# Tuning a nanobody against a RecQ-like helicase

A histidine juts from a helix at the heart of this binding site, and the starting nanobody surrounds it with aromatic rings. It belongs to our target, a segment of a RecQ-like helicase (UniProt Q9FT69). All structures and outcomes here are computed rather than measured.

Target sequence: LSTWVAHKDCLVLAATGSGKSLCFQIPALLTGKVVVVISPLISLMHDQCLKLSRHKVSACFLGSGQLDNCIEEKAMQGMYQIIYVCPETVVRLIKPLQKLAKTHGIALFAIDEAHCVSKWGHDFRPHYRKLSVLRENFCASNLEFLEYDVPIMALTATATVNVQEDILESLHLSKET

Starting nanobody: QLQLVETGGGLVKPGGSLRLSCVVSGFTFSSYNMAWVRQAPGKELEWVSSIRPSGGSIQYKDSVKGRFTISTDNAKNTLYLQMSSLKPEDTAVYYCARYSKDFMRTFLDYWGQGTQVTVSS

Folding the sequences together gives this model.
Amino acid sequence: LSTWVAHKDCLVLAATGSGKSLCFQIPALLTGKVVVVISPLISLMHDQCLKLSRHKVSACFLGSGQLDNCIEEKAMQGMYQIIYVCPETVVRLIKPLQKLAKTHGIALFAIDEAHCVSKWGHDFRPHYRKLSVLRENFCASNLEFLEYDVPIMALTATATVNVQEDILESLHLSKET
Amino acid sequence: QLQLVETGGGLVKPGGSLRLSCVVSGFTFSSYNMAWVRQAPGKELEWVSSIRPSGGSIQYKDSVKGRFTISTDNAKNTLYLQMSSLKPEDTAVYYCARYSKDFMRTFLDYWGQGTQVTVSS
């Protein structure tokens, strides 16, 4: 958690059910800025939204599994603290998300199940390879209103050294202390 | 006044089938997206399936896809979950619930009391 306070990227290795989602939920609560979470499964996103709703945290999910046509527009207007999104959907939404970062701020992008980026992992998903666009489109050198690059937090339960290296390289994440 | 009432639960052996029903009153059924959510003993709530009654759009949790079928009978204001090839891990209380249209409030705003499904040999 200290890494995002320093405006740096990080890779979080934590077991499923160990509370790794708190790593991206706490920054949203502490900063009042939006956190965007990339997740590979509708069920995971839905369950997280349900859990957060019980704790009075406003959250939504976006993607082909979202049956309410109005949710995307409301999310881009800053109405939700935490936005869960499928990998393919976040790529489509880059421009609206840049506007959201300007109007309300984005505290970080969380890439959940980050091992999905690696062909060496057990759950490769090709759309995860495209998530490097987040660094390119949310860095301070490309967006004049940003004081710092929007941090990228990659999270996975287990990853071999090869998978960890593939995550860092494919997502263009910095390795810092 | 606003009510969601689940029925159809019970004890069934692995590989068996059950059909859950949720009868809805007090709101325009076809205007709201609906969900089945389950909770196993000692576990957190788990989304199972969702449907838009007016448009027929349907989503399933991957682990139930191909085994469970969500459907509606709009004339009877009833939501169904046909469960087949049941496994012990499907044991849970199953709730029907309604998605909120109020984005500043809860995610699923009204819930039934739930119906118990037990899959045991």

Numbering runs sequentially along each chain, without an antibody scheme. The histidine is target H46, and the rings are binder W47, Y99 and F107. The binder's framework and CDR3 loop cover this helix, while CDR1 and CDR2 meet a target loop around L67.

1. Binder T106 grazes target S53, while binder F107 rests against target H46, C49, L50 and F61. How would T106Q/F107V change the interaction? It would weaken it, the prediction says. No reliable pose emerges. Valine may be too small to replace the ring, but either change could be responsible.

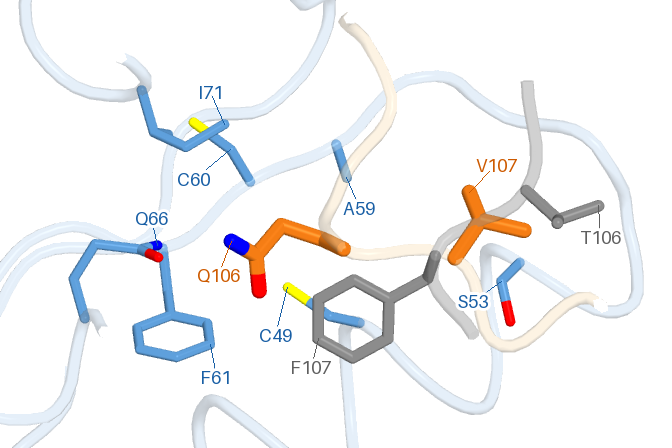
T106Q/F107V near target C49, S53 and F61, with old side chains in gray, new ones in orange and target residues in blue. The close-ups each come from a single predicted structure, whose polar contacts are dashed; some don't hold up in repeat predictions, and the text doesn't count them.

2. Binder N33 touches target L67 and hydrogen-bonds to its backbone. Binder F103 lies against target I71, K74 and Y80, and binder F107 covers the patch beside target H46. In which direction does N33W/F103L/F107L push predicted binding? Downward. The pose is too uncertain to read, so crowding from tryptophan and lost surface from the smaller leucines remain guesses.

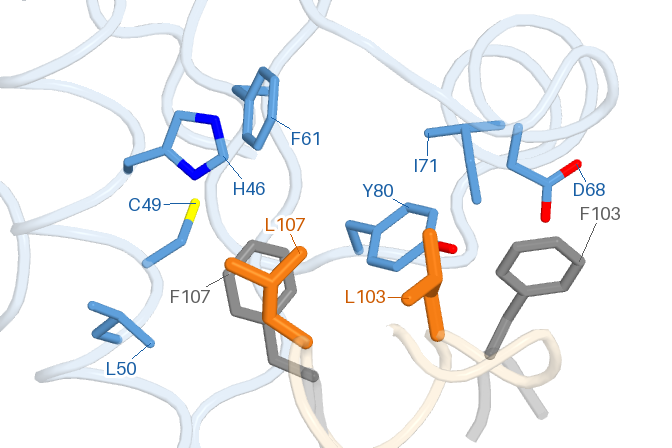
F103L and F107L with target H46, L50, F61, I71 and Y80.

3. Binder S57 brushes target L67, binder Q59 sits against target G65, and binder F107 still covers its patch. Would you keep the S57R/Q59N/F107M mutant or drop it? Keep it; predicted binding improves, making this the best design so far. Binder R57 leans on target L67 and hydrogen-bonds to the backbone of target S64, while binder N59 bonds to the backbone of target G65. Binder M107 contacts target H46, C49 and L50, and its backbone bonds to target S53. The added bonds may outweigh lost packing at target F61 and K51, though no single change can take the credit.

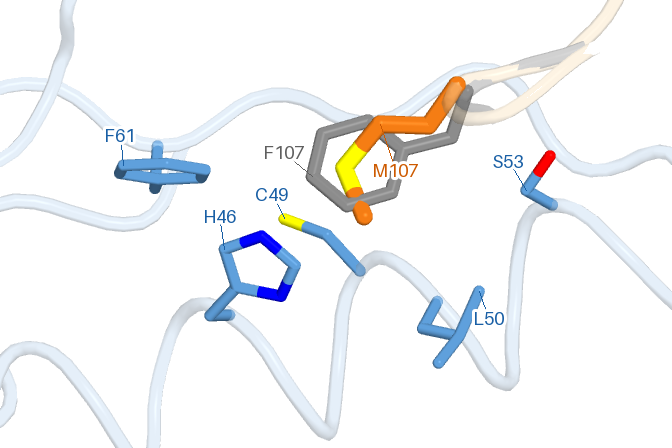
F107M with target H46, C49, L50, S53 and F61.

4. Binder N59 now touches target G65 and bonds to its backbone. Does N59H enhance binding? No, it probably reduces predicted binding, so asparagine stays. The histidine bonds to the backbone of target S64 instead and touches target G65 and L67, while binder R52 also settles against L67. The extra contact may not make up for losing the bond to G65.

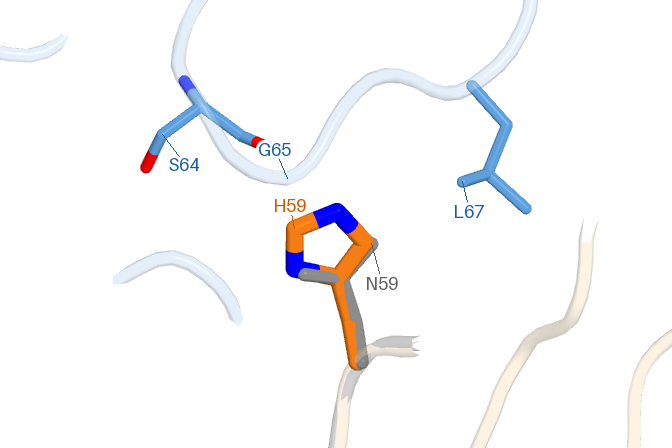
N59H with target S64, G65 and L67.

5. Binder T106 makes only glancing contact with target S53. How would T106D change the interaction? It is predicted to weaken it greatly. There is no trustworthy pose to inspect, but a charge may be costly here if the interface shields it from water.

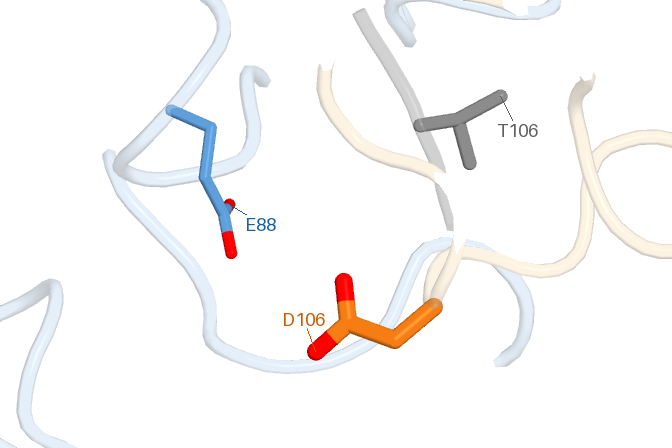
T106D with target E88, the old binder overlaid on the new pose.

6. Binder F103 rests on target I71 and Y80. In which direction does F103W push predicted binding? Sharply upward, and this mutant becomes the best design so far. Tryptophan keeps both contacts and also reaches target C60 and F61, while binder M104 gains contact with target Y80. The larger ring system likely fills a hydrophobic hollow that phenylalanine only partly occupies.

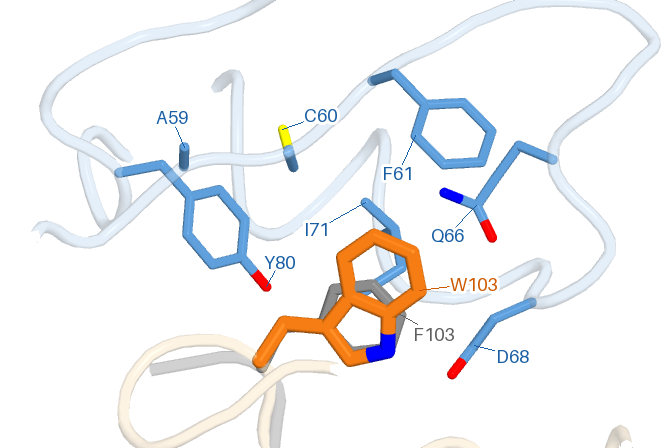
F103W with target C60, F61, I71 and Y80.

7. In this new background, binder T106 hydrogen-bonds to target S53. Would you keep T106K or drop it? Drop it; predicted binding suffers badly. The model cannot place the binder with confidence. Since aspartate also fares poorly, this position seems to suit a small, neutral side chain better than either charge.

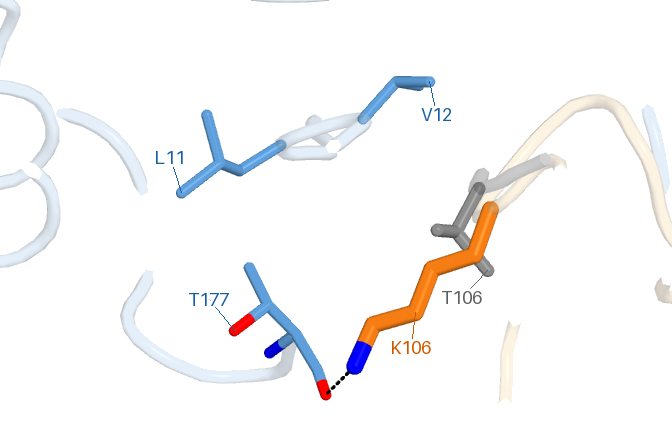
T106K with target L11, V12 and T177, the old binder overlaid on the new pose.

8. Binder R52 lies against target L67 and hydrogen-bonds to its backbone and to target N69. Does R52Q enhance binding? No, predicted binding is about the same, and the change is not carried forward. Glutamine keeps both interactions with L67 but loses the bond to N69, and binder N33 and M104 lose some packing. The N69 bond appears to add little, perhaps because water can replace it.

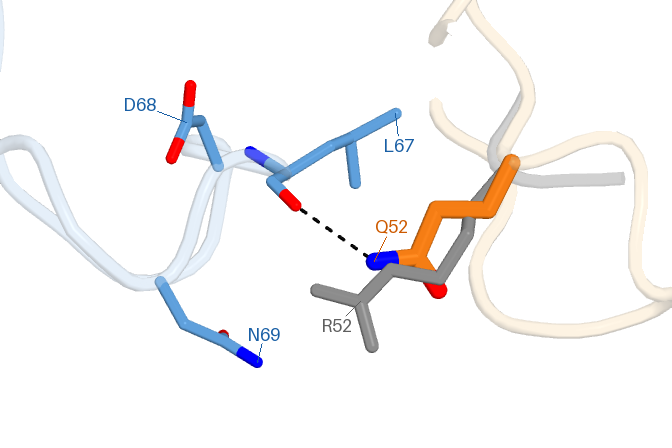
R52Q with target L67, D68 and N69.

9. Binder R52 therefore still holds target L67 and N69. How would R52K change the interaction? By the prediction, it likely wouldn't, so arginine stays. Lysine only skims those residues. Elsewhere, binder V37 gains contact with target L50, and binder K101 loses a backbone bond to target K74. Even without arginine's hydrogen bonds the design holds level, suggesting that they are dispensable.

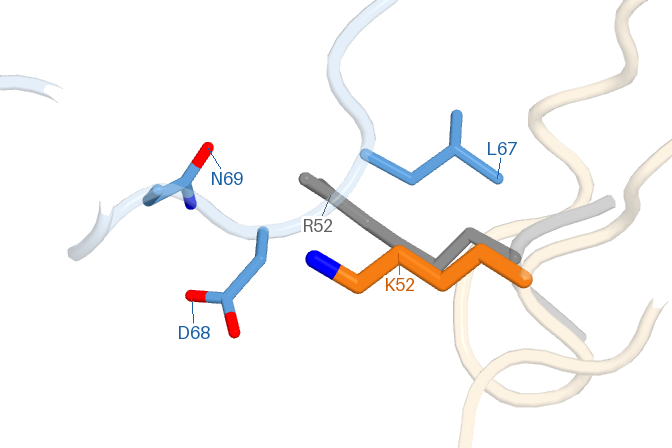
R52K with target L67, D68 and N69.

10. Binder T106 still bonds to target S53. In which direction does T106V push predicted binding? Downward. Valine is about the same size but has a methyl in place of the hydroxyl, and it hardly reaches S53. Binder M107 also loses contact with target F61, although binder R57 gains one with target S64. This close comparison suggests that threonine's hydroxyl matters as well as its size.

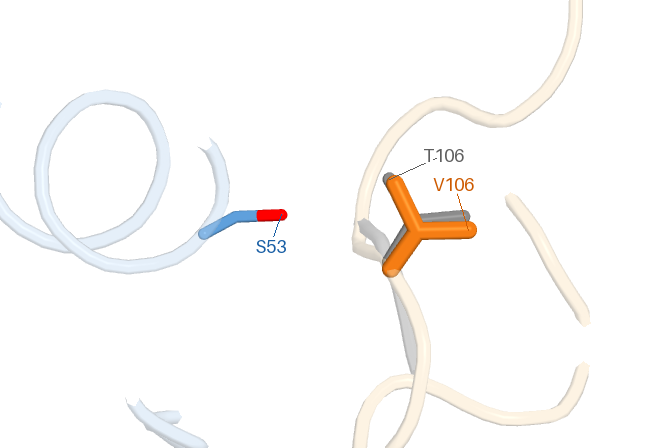
T106V with target S53.

11. Binder R52 retains its bonds to target L67 and N69. Would you keep R52N or drop it? Keep it; predicted binding improves slightly, giving a new best design so far. Asparagine only brushes L67, so the contacts do not explain the gain. A short side chain may simply be easier to accommodate.

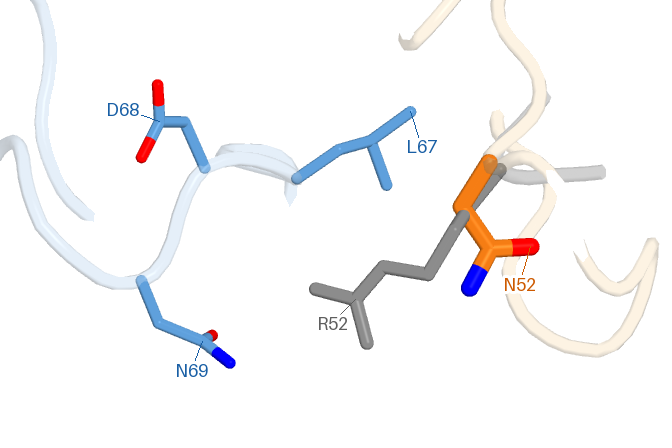
R52N with target L67, D68 and N69.

12. Binder N33 and R57 both touch target L67, with R57 now bonding to the backbone of target Q66. Binder M107 nestles against target H46, C49, L50 and F61 and keeps its backbone bond to target S53. Does N33A/R57F/M107W enhance binding? No, it greatly reduces predicted binding. No dependable pose results. Tryptophan may overfill the patch, and phenylalanine cannot make arginine's side-chain bond, but the three effects cannot be separated.

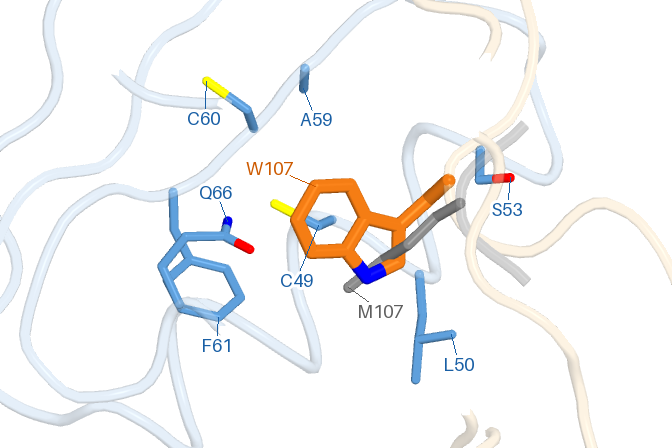
M107W with target C49, L50, S53 and F61.

13. Binder N59 remains against target G65, bonded to its backbone. How would N59I change the interaction? It is expected to weaken it. Isoleucine touches target G65 and L67, but its side chain cannot hydrogen-bond. As with histidine, more packing seems a poor trade for the bond to G65.

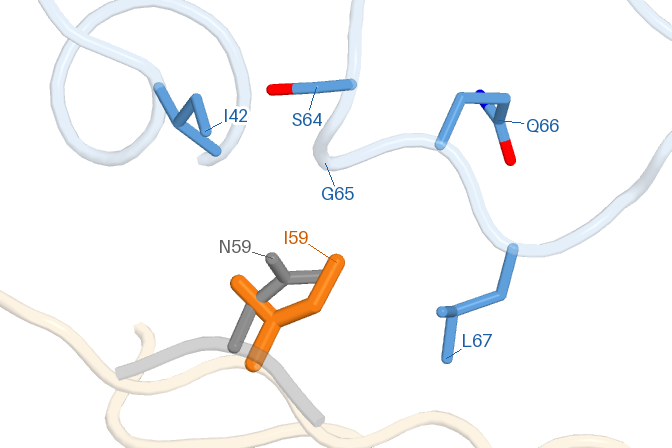
N59I with target I42, G65 and L67.

14. Binder S50 lightly touches target H46 and L67, while binder Y99 presses against H46 and hydrogen-bonds to it. In which direction does S50L/Y99Q push predicted binding? Steeply downward. The resulting pose is unreliable. Removing the tyrosine may leave the histidine poorly held, or leucine may crowd it, and this pair cannot tell us which.

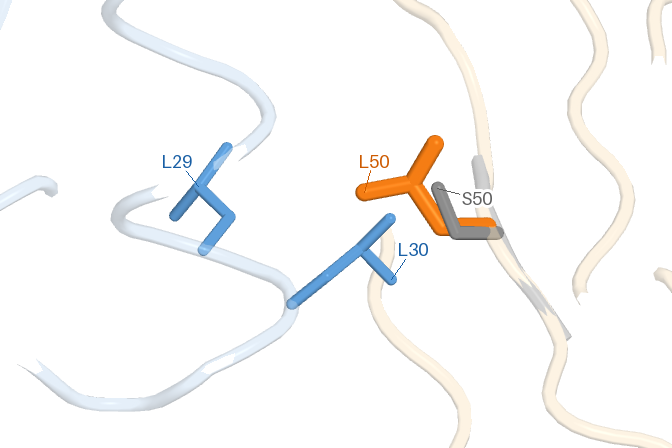
S50L with target L29 and L30, the old binder overlaid on the new pose.

The best design overall is mutant 11, which carries R52N/S57R/Q59N/F103W/F107M. It is predicted to bind far better than the start, with moderate confidence in its modelled interface.

Final sequence: QLQLVETGGGLVKPGGSLRLSCVVSGFTFSSYNMAWVRQAPGKELEWVSSINPSGGRINYKDSVKGRFTISTDNAKNTLYLQMSSLKPEDTAVYYCARYSKDWMRTMLDYWGQGTQVTVSS

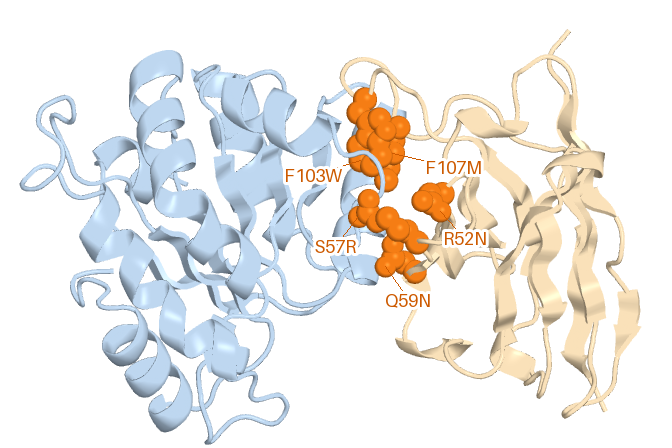
The final complex, with the target in pale blue, the binder in pale orange and side chains that differ from the start as orange spheres.

For this target, the predictions favor broad hydrophobic coverage supported by well-placed hydrogen bonds. The clearest preference is tryptophan at binder position 103, spanning target C60, F61, Q66, I71 and Y80. Binder W47, Y99 and M107 enclose target H46, although methionine's benefit is never tested alone. Binder L45, L108 and W111 cover target L50, and binder E44 forms a salt bridge with target K51.

Among polar contacts, the predictions favor threonine at binder position 106 for target S53, and asparagine at binder position 59 for the backbone of target G65. Binder R57 grips the same loop, though its own contribution is unknown. Binder position 52 tolerates several polar side chains, with a slight edge for asparagine. Avoid charge or loss of the hydroxyl at 106, avoid trading the G65 bond for bulk at 59, and be wary of combined changes that markedly shrink or enlarge the side chains around target H46.